Redesigning an antibody against a GIY-YIG domain-containing protein

The target is a GIY-YIG domain-containing protein: MRIRQPCVYILASGRNGTLYTGVTSNLPARIWQHRNDVVEGFSHRYQVHMLVWYEVHELMESAISREKAIKKWNRAWKLGLIEKTNPCWCDLYPDLIP

The starting antibody Fv, numbered sequentially along each chain, is: VH: QVQLVQSGAEVKKPGASVKVSCKASGYEFIGSLLHWVRQAPGQGLEWIGEFKASKQRANYNEKFKSKATMTVDTSTNTAYMELSSLRSEDTAVYYCASRKFKNEDKLSSYWGQGTLVTVSS VL: DIQMTQSPSSLSASVGDRVTITCSASSSSYIIYWYQQKPGKAPKLLIYDADILQSGVPSRFSGSGSGTDYTFTISSLQPEDIATYYCQQLLYSPRTFGQGTKVEIK

Backbone model:
């Protein structure tokens, strides 16, 4: 069975690039969709596909609340969040695939 | 209302080429992922490759890389697959299909009716 | 290439029976689609991403699994479910299909 864990995540177009904040119940599949399939909206139009940050939650409500909060943050706060755990801006997607 | 309509059956001799078309109505290929699949008589499904119309970029199964050429004409909303150097082993029904995600729970997925290509001497 | 092995290759069951088809991948492949193909027709997508039911597909169909092992289930077989069923992995290129499972009514 696929593990369903609520996650909030941030995609980037590159180091210090354009950012996209999202929420999902299945992070590995959602990132695959952004990278390999057509997903309508901002991330497709601006080619924002690199996973640079994510956070696992026990409840979907908690993940949604967090996602809404992060979307309202100024850019400096989003950059601070990313760089606290991922200062190299490494693509985290390989950690999700077997 | 959405339809992918493929061109009719073809009979070809070994060494010839064939071009199968797939026209969409009620749906636009730009912004979607197109793929082609074949099925030899009595056999299973075999993935040929995929094509992103908005980028005019193909990703082929290595097995078919020298055999198949996929294109999309966005002005006529028609996809094409050309098969070259046909052999009897290429006898199959060829399907076009298209899909697009609106979000993780909303996938649009459509298939053409298939085109039988028969290669015989 | 990732090999996708379906089991069984065919089965025969009665109306109302629970039918289970398995798909085993040679490497972990968590992007799994399931298709139904009726004789003479194009495949139809039933389930994507292993367990998400496509819009308009009856709730008697379901999918589950993780890692290398995936399961497709028909909770109560109906006469219109006579078809061949295929799994496909889409995590890696080429996006390989299983060999298919033919389902018949006794």
């Amino acid at each position: 069975m696929r593990i369903r864990q609520p996650c909030v995540y941030i995609l980037a177009s590159g180091r210090n690039g354009t950012l996209y904040t999202g929420v999902t119940s299945n992070l590995p599949a959602r990132i695959w969709q952004h990278r390999n399939d057509v997903v309508e909206g901002f991330s497709h139009r601006y080619q924002v596909h690199m996973l640079v940050w994510y956070e696992v939650h026990e409840l979907m409500e908690s993940a949604i609340s967090r996602e809404k909060a992060i979307k309202k943050w100024n850019r400096a706060w989003k950059l601070g969040l990313i760089e606290k755990t991922n200062p190299c801006w490494c693509d985290l997607y390989p950690d999700l695939i077997p | 209302q959405v339809q992918l309509v493929q061109s009719g059956a073809e009979v070809k001799k070994p060494g010839a080429s064939v071009k199968v078309s797939c026209k969409a109505s009620g749906y636009e290929f730009i912004g979607s992922l197109l793929h082609w699949v074949r099925q030899a008589p009595g056999q299973g499904l075999e993935w040929i490759g995929e094509f992103k119309a908005s980028k005019q970029r193909a990703n082929y199964n290595e097995k078919f890389k020298s055999k198949a050429t996929m294109t999309v004409d966005t002005s006529t909303n028609t996809a094409y697959m050309e098969l070259s150097s046909l052999r009897s082993e290429d006898t199959a029904v060829y399907y076009c299909a298209s899909r697009k995600f609106k979000n993780e729970d909303k996938l649009s997925s459509y298939w053409g009716q298939g085109t039988l290509v028969t290669v015989s001497s | 290439d990732i090999q996708m092995t379906q089991s069984p290759s065919s089965l025969s069951a009665s109306v109302g029976d629970r039918v289970t088809i398995t798909c085993s991948a040679s490497s972990s492949s968590y992007i799994i689609y399931w298709y139904q193909q009726k004789p003479g027709k194009a495949p139809k997508l039933l389930i994507y991403d292993a367990d998400i039911l496509q819009s308009g597909v009856p709730s008697r169909f379901s999918g589950s699994g993780s890692g290398t092992d995936y399961t497709f289930t028909i909770s109560s077989l109906q006469p219109e479910d006579i078809a061949t069923y295929y799994c496909q992995q889409l995590l890696y290129s080429p996006r390989t299909f299983g060999q298919g499972t033919k389902v018949e009514i006794k």

Every structure and outcome here comes from a computer prediction, not a laboratory measurement.

The starting antibody is the first template, and step 1 gives it heavy-chain S54A, replacing a serine that grazes target H44. The modelled interaction gets weaker. The variant cannot be placed reliably on the target, so its contacts are unknown, though the serine's hydroxyl may matter.

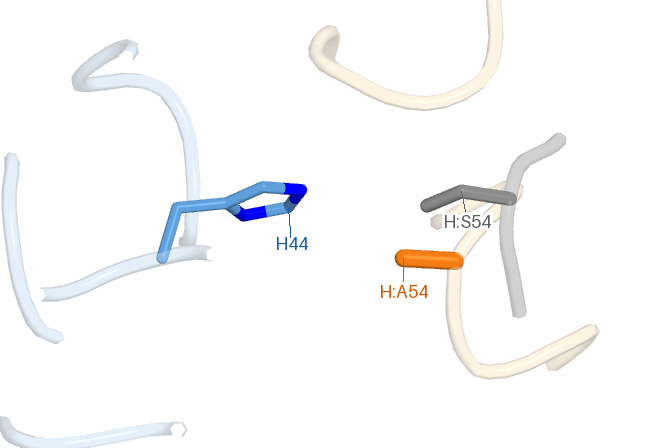
Heavy-chain S54A beside target H44, with the old side chain in gray, the new one in orange and the target in blue. Dashes in these pictures mark polar contacts in a single prediction; the discussion ignores those that don't recur across predictions.

Step 2 is heavy-chain F101L + light-chain S28V. The phenylalanine rests against target Q33, D37 and V39, and its backbone hydrogen-bonds to those of V38 and E40. The serine touches target P98. The result is a weaker modelled interaction with no dependable binding arrangement. Leucine may cover less surface than the ring, but either substitution could be responsible.

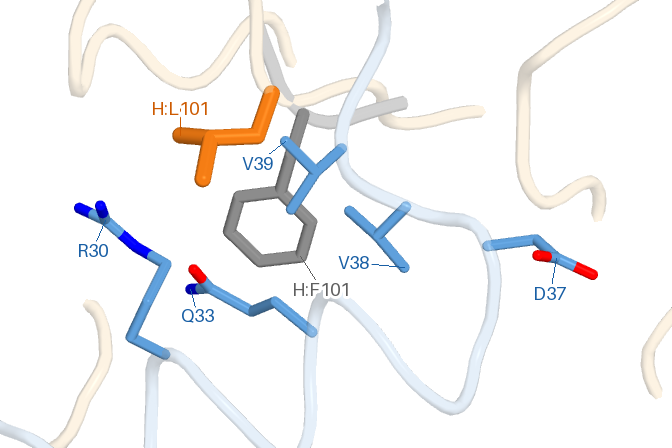
Heavy-chain F101L with target R30, Q33, D37, V38 and V39.

Step 3 combines heavy-chain L33I + light-chain L90I. The first leucine brushes target N36, D37 and V38; the second lies against target W32 and hydrogen-bonds to it through its backbone. The modelled interaction gets much weaker, and the antibody's placement is uncertain. Isoleucine branches closer to the backbone than leucine, which may crowd either site.

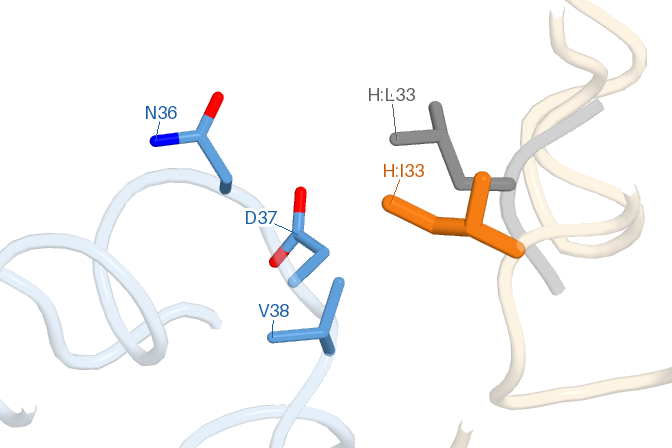
Heavy-chain L33I with target N36, D37 and V38.

Step 4, light-chain I31W + D51F, replaces an isoleucine nestled against target A29 and W32 and an aspartate salt-bridged to target R4. A far weaker modelled interaction follows, without a trustworthy structure. Tryptophan may be too bulky, and phenylalanine cannot form the salt bridge, but the effects are not separated.

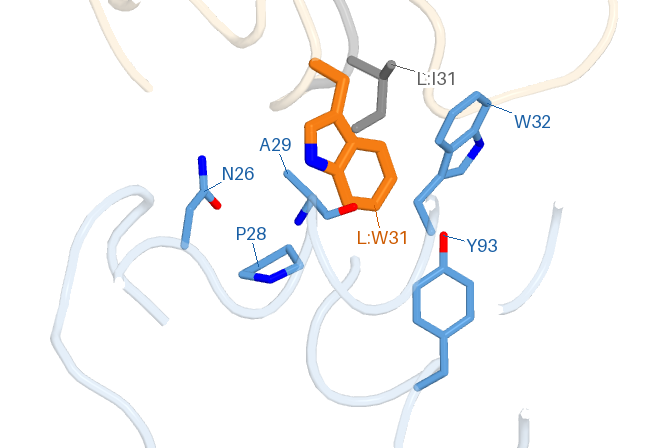
Light-chain I31W with target N26, P28, A29, W32 and Y93.

In step 5, light-chain L90F alone changes the leucine against target W32. The modelled interaction weakens sharply. No clear arrangement emerges, so it is only an inference that the larger, rigid ring fits poorly beside the tryptophan.

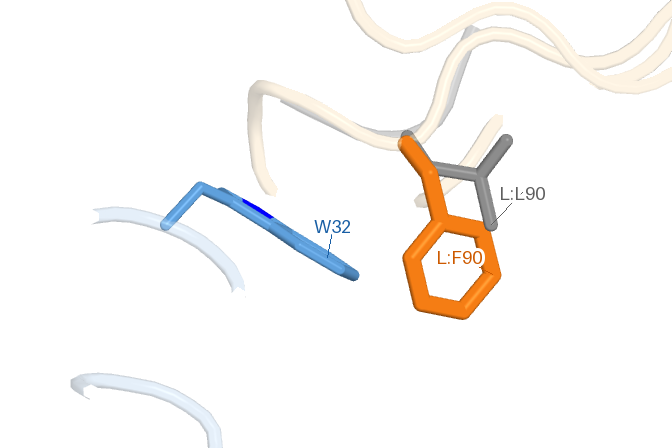
Light-chain L90F with target W32.

Step 6 is heavy-chain K55R + R99P. The lysine hydrogen-bonds to target Q47, and the old arginine forms a salt bridge with target D37. The modelled interaction gets stronger, and both substitutions enter the template.

Heavy-chain R55 takes over the bridge to target D37 and hydrogen-bonds to target H49 and the R35 backbone, which heavy-chain K52 now reaches too. Heavy-chain P99 settles against target V38. Arginine's broad, charged tip can serve several partners at once, which may free position 99 for a nonpolar contact, though neither substitution can be credited alone.

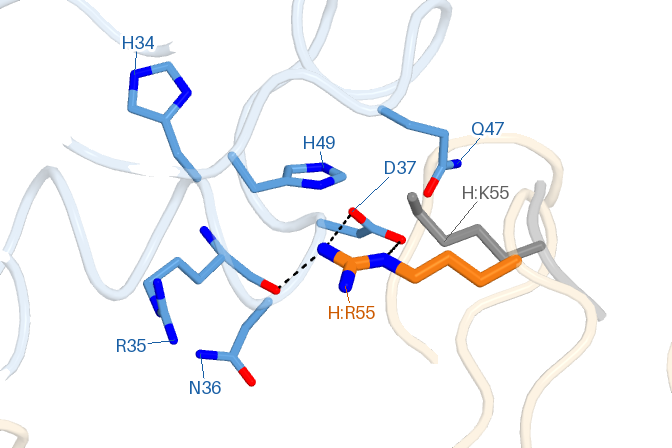
Heavy-chain K55R with target H34, R35, N36, D37, Q47 and H49, the old antibody overlaid on the new pose.

Step 7 brings heavy-chain G31A + L33I. The glycine skims target D37 and H44, while the leucine now touches target V38 and shares a backbone hydrogen bond with D37. The modelled interaction is much weaker, and the contacts cannot be read reliably. Heavy-chain L33I also features in step 3, making it a suspect, but both times it has company.

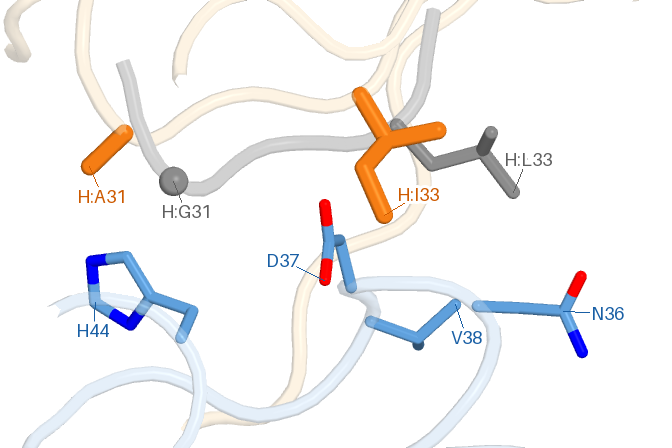
Heavy-chain G31A + L33I with target N36, D37, V38 and H44, the variant overlaid on the template's pose.

Step 8, heavy-chain R57E, reverses the charge of a residue with no consistent target contact. The modelled interaction strengthens, so the template takes the glutamate. It has no consistent contact either. Meanwhile, heavy-chain K52 loses its bond to target R35, and heavy-chain K102 loses a contact with target E40. The contacts do not explain the gain.

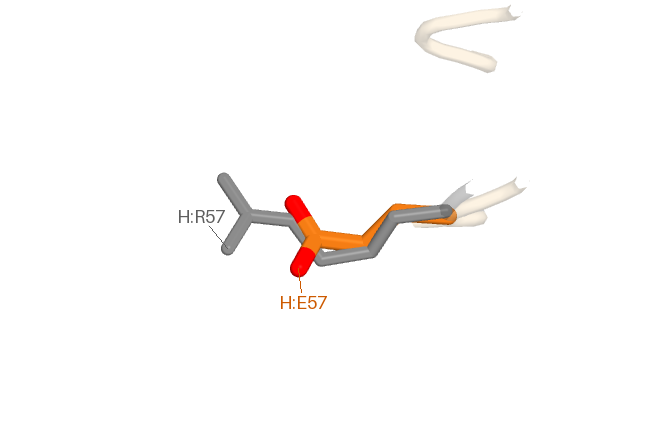
Heavy-chain R57E, with no target residue near enough to draw.

Step 9 tries light-chain L90V, shortening the leucine against target W32. This leaves the modelled interaction far weaker. Valine keeps both the packing and the backbone bond, but heavy-chain P99 parts from target V38, and light-chain L91 from target P98. A shorter side chain branched near the backbone may shift how the antibody sits.

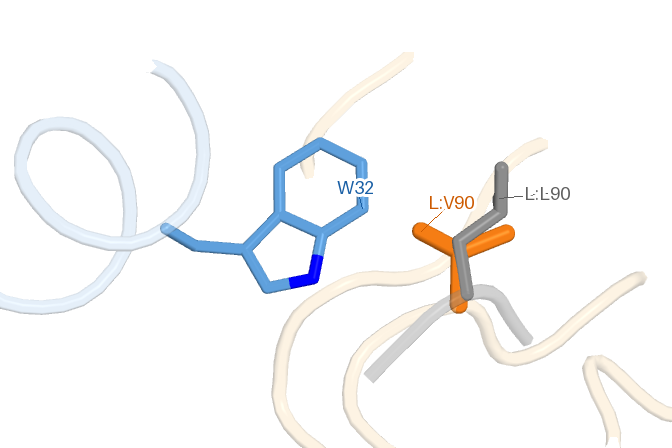
Light-chain L90V with target W32.

In step 10, light-chain Y30F removes the hydroxyl from a ring lying on target P28, I97 and P98. The modelled interaction gets stronger, and this becomes the template. Phenylalanine keeps those contacts and adds target R2. Light-chain Y92 now meets target I97, and heavy-chain K52 regains its bond to target R35. This largely nonpolar patch probably suits a less polar ring.

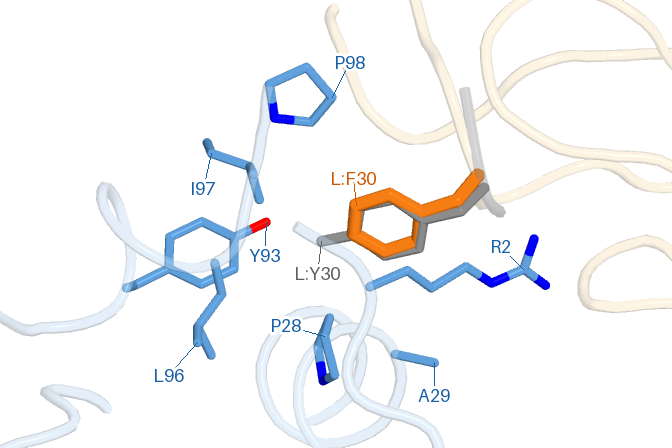
Light-chain Y30F with target R2, P28, A29, Y93, L96, I97 and P98.

Step 11 is heavy-chain G31K, at the glycine that skims target D37 and H44. The modelled interaction is essentially unchanged, and the template keeps glycine. Lysine only brushes the same residues. Heavy-chain R55 gains a hydrogen bond to target Q47 while light-chain Y92 leaves target I97, changes that may cancel.

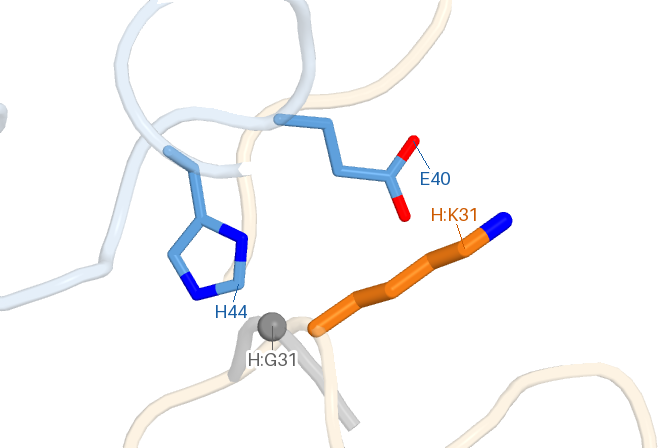
Heavy-chain G31K with target E40 and H44.

Step 12, heavy-chain R55S, replaces the arginine linked to target R35, D37 and H49. The modelled interaction comes out weaker. Serine makes no lasting contact, and heavy-chain L33 loses its backbone bond to target D37. This site seems to need reach and positive charge, and serine has neither.

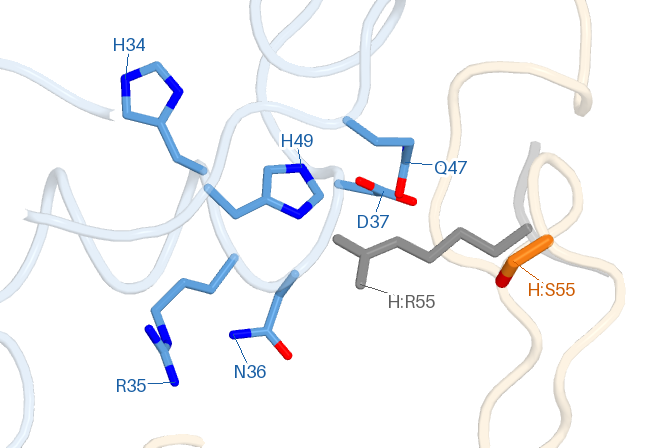
Heavy-chain R55S with target H34, R35, N36, D37, Q47 and H49.

Step 13 makes heavy-chain K52R, at a lysine that touches target N36 and D37 and hydrogen-bonds to the R35 backbone. The modelled interaction weakens. Arginine keeps that bond and adds a salt bridge to target D37, and other contacts form with target Q47, E40 and R30. However, heavy-chain L33 and R55 lose their bonds to the backbones of target D37 and R35, respectively, and heavy-chain P99 leaves target V38. The bulkier tip may disturb its neighbours more than the new contacts repay.

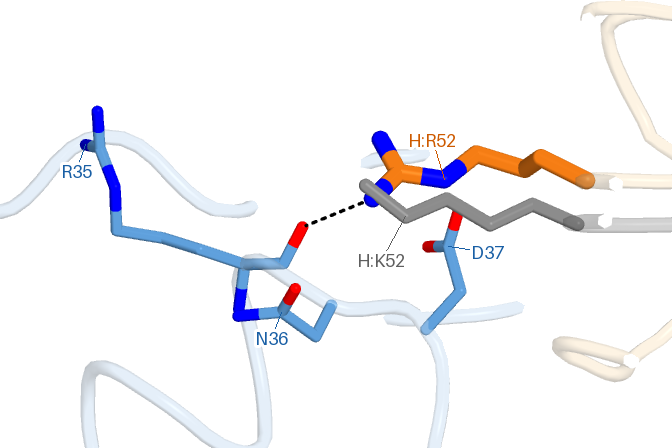
Heavy-chain K52R with target R35, N36 and D37.

Step 14 is heavy-chain G31L, again at the glycine lightly touching target D37 and H44. A stronger modelled interaction results, and leucine joins the template. It has no stable target contact itself, but heavy-chain S32, S54 and R55 gain hydrogen bonds to the target's D37 backbone, H44 and Q47, respectively. Heavy-chain L33 gives up target D37 and V38, and heavy-chain K52 its bond to target R35. Leucine may act indirectly by repositioning the loops; since lysine brings no gain here, simply replacing glycine seems insufficient.

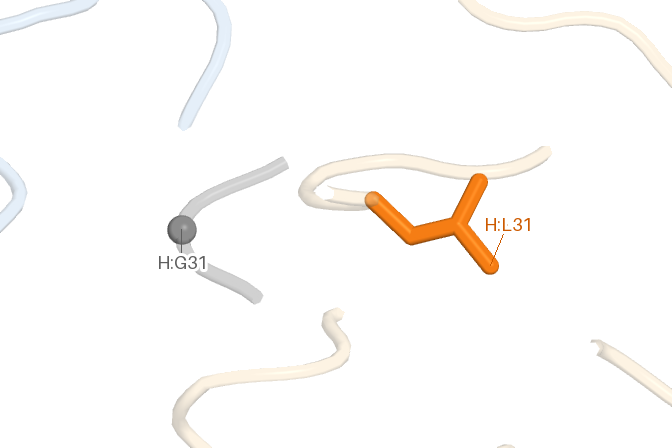
Heavy-chain G31L, the old antibody overlaid on the new pose, with no target residue near enough to draw.

Step 15, light-chain L90R, puts a charge in place of the leucine against target W32. The modelled interaction gets weaker. Arginine retains the packing and the backbone bond, so the contacts offer no explanation, though partly burying a charge may be costly.

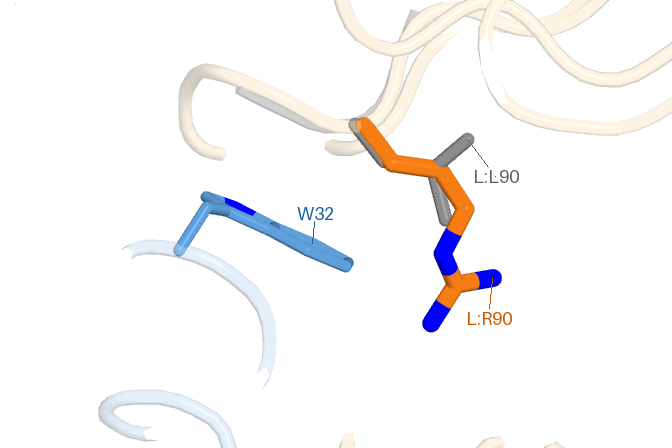
Light-chain L90R with target W32.

The best design is the template from step 14, carrying heavy-chain G31L + K55R + R57E + R99P and light-chain Y30F. Its modelled interaction is much stronger than the starting antibody's, and its interface is predicted with confidence.

Its sequence is: VH: QVQLVQSGAEVKKPGASVKVSCKASGYEFILSLLHWVRQAPGQGLEWIGEFKASRQEANYNEKFKSKATMTVDTSTNTAYMELSSLRSEDTAVYYCASPKFKNEDKLSSYWGQGTLVTVSS VL: DIQMTQSPSSLSASVGDRVTITCSASSSSFIIYWYQQKPGKAPKLLIYDADILQSGVPSRFSGSGSGTDYTFTISSLQPEDIATYYCQQLLYSPRTFGQGTKVEIK

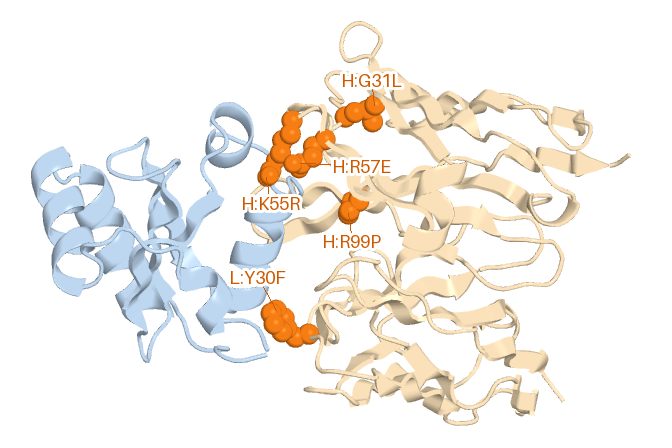
The whole final complex, with the target in pale blue, the antibody in pale orange and the side chains that differ from the start as orange spheres.

The predictions favor a polar network around target R35, N36, D37, H44, Q47 and H49. On the heavy chain, that means arginine at 55, lysine rather than arginine at 52, and serines hydrogen-bonding from 32 and 54. Beside it, heavy-chain P99, introduced together with R55, covers target V38, and the aromatic heavy-chain F101 pairs its backbone with target V38 and E40. Complementary charges round this out: heavy-chain K100 and E104 meet target E40 and R30, and light-chain D51 meets target R4.

On the light chain, the predictions favor well-fitted nonpolar side chains: phenylalanine at 30 on target P28, I97 and P98, and isoleucine at 31 and leucine at 90 against target W32. They also favor heavy-chain L31 and E57, although neither holds the target directly. They argue against shortening heavy-chain R55 to serine and against an aromatic, shorter or positively charged residue at light-chain 90. Less certainly, because these appear only in pairs, they discourage heavy-chain L33I and F101L and large aromatics at light-chain 31 and 51.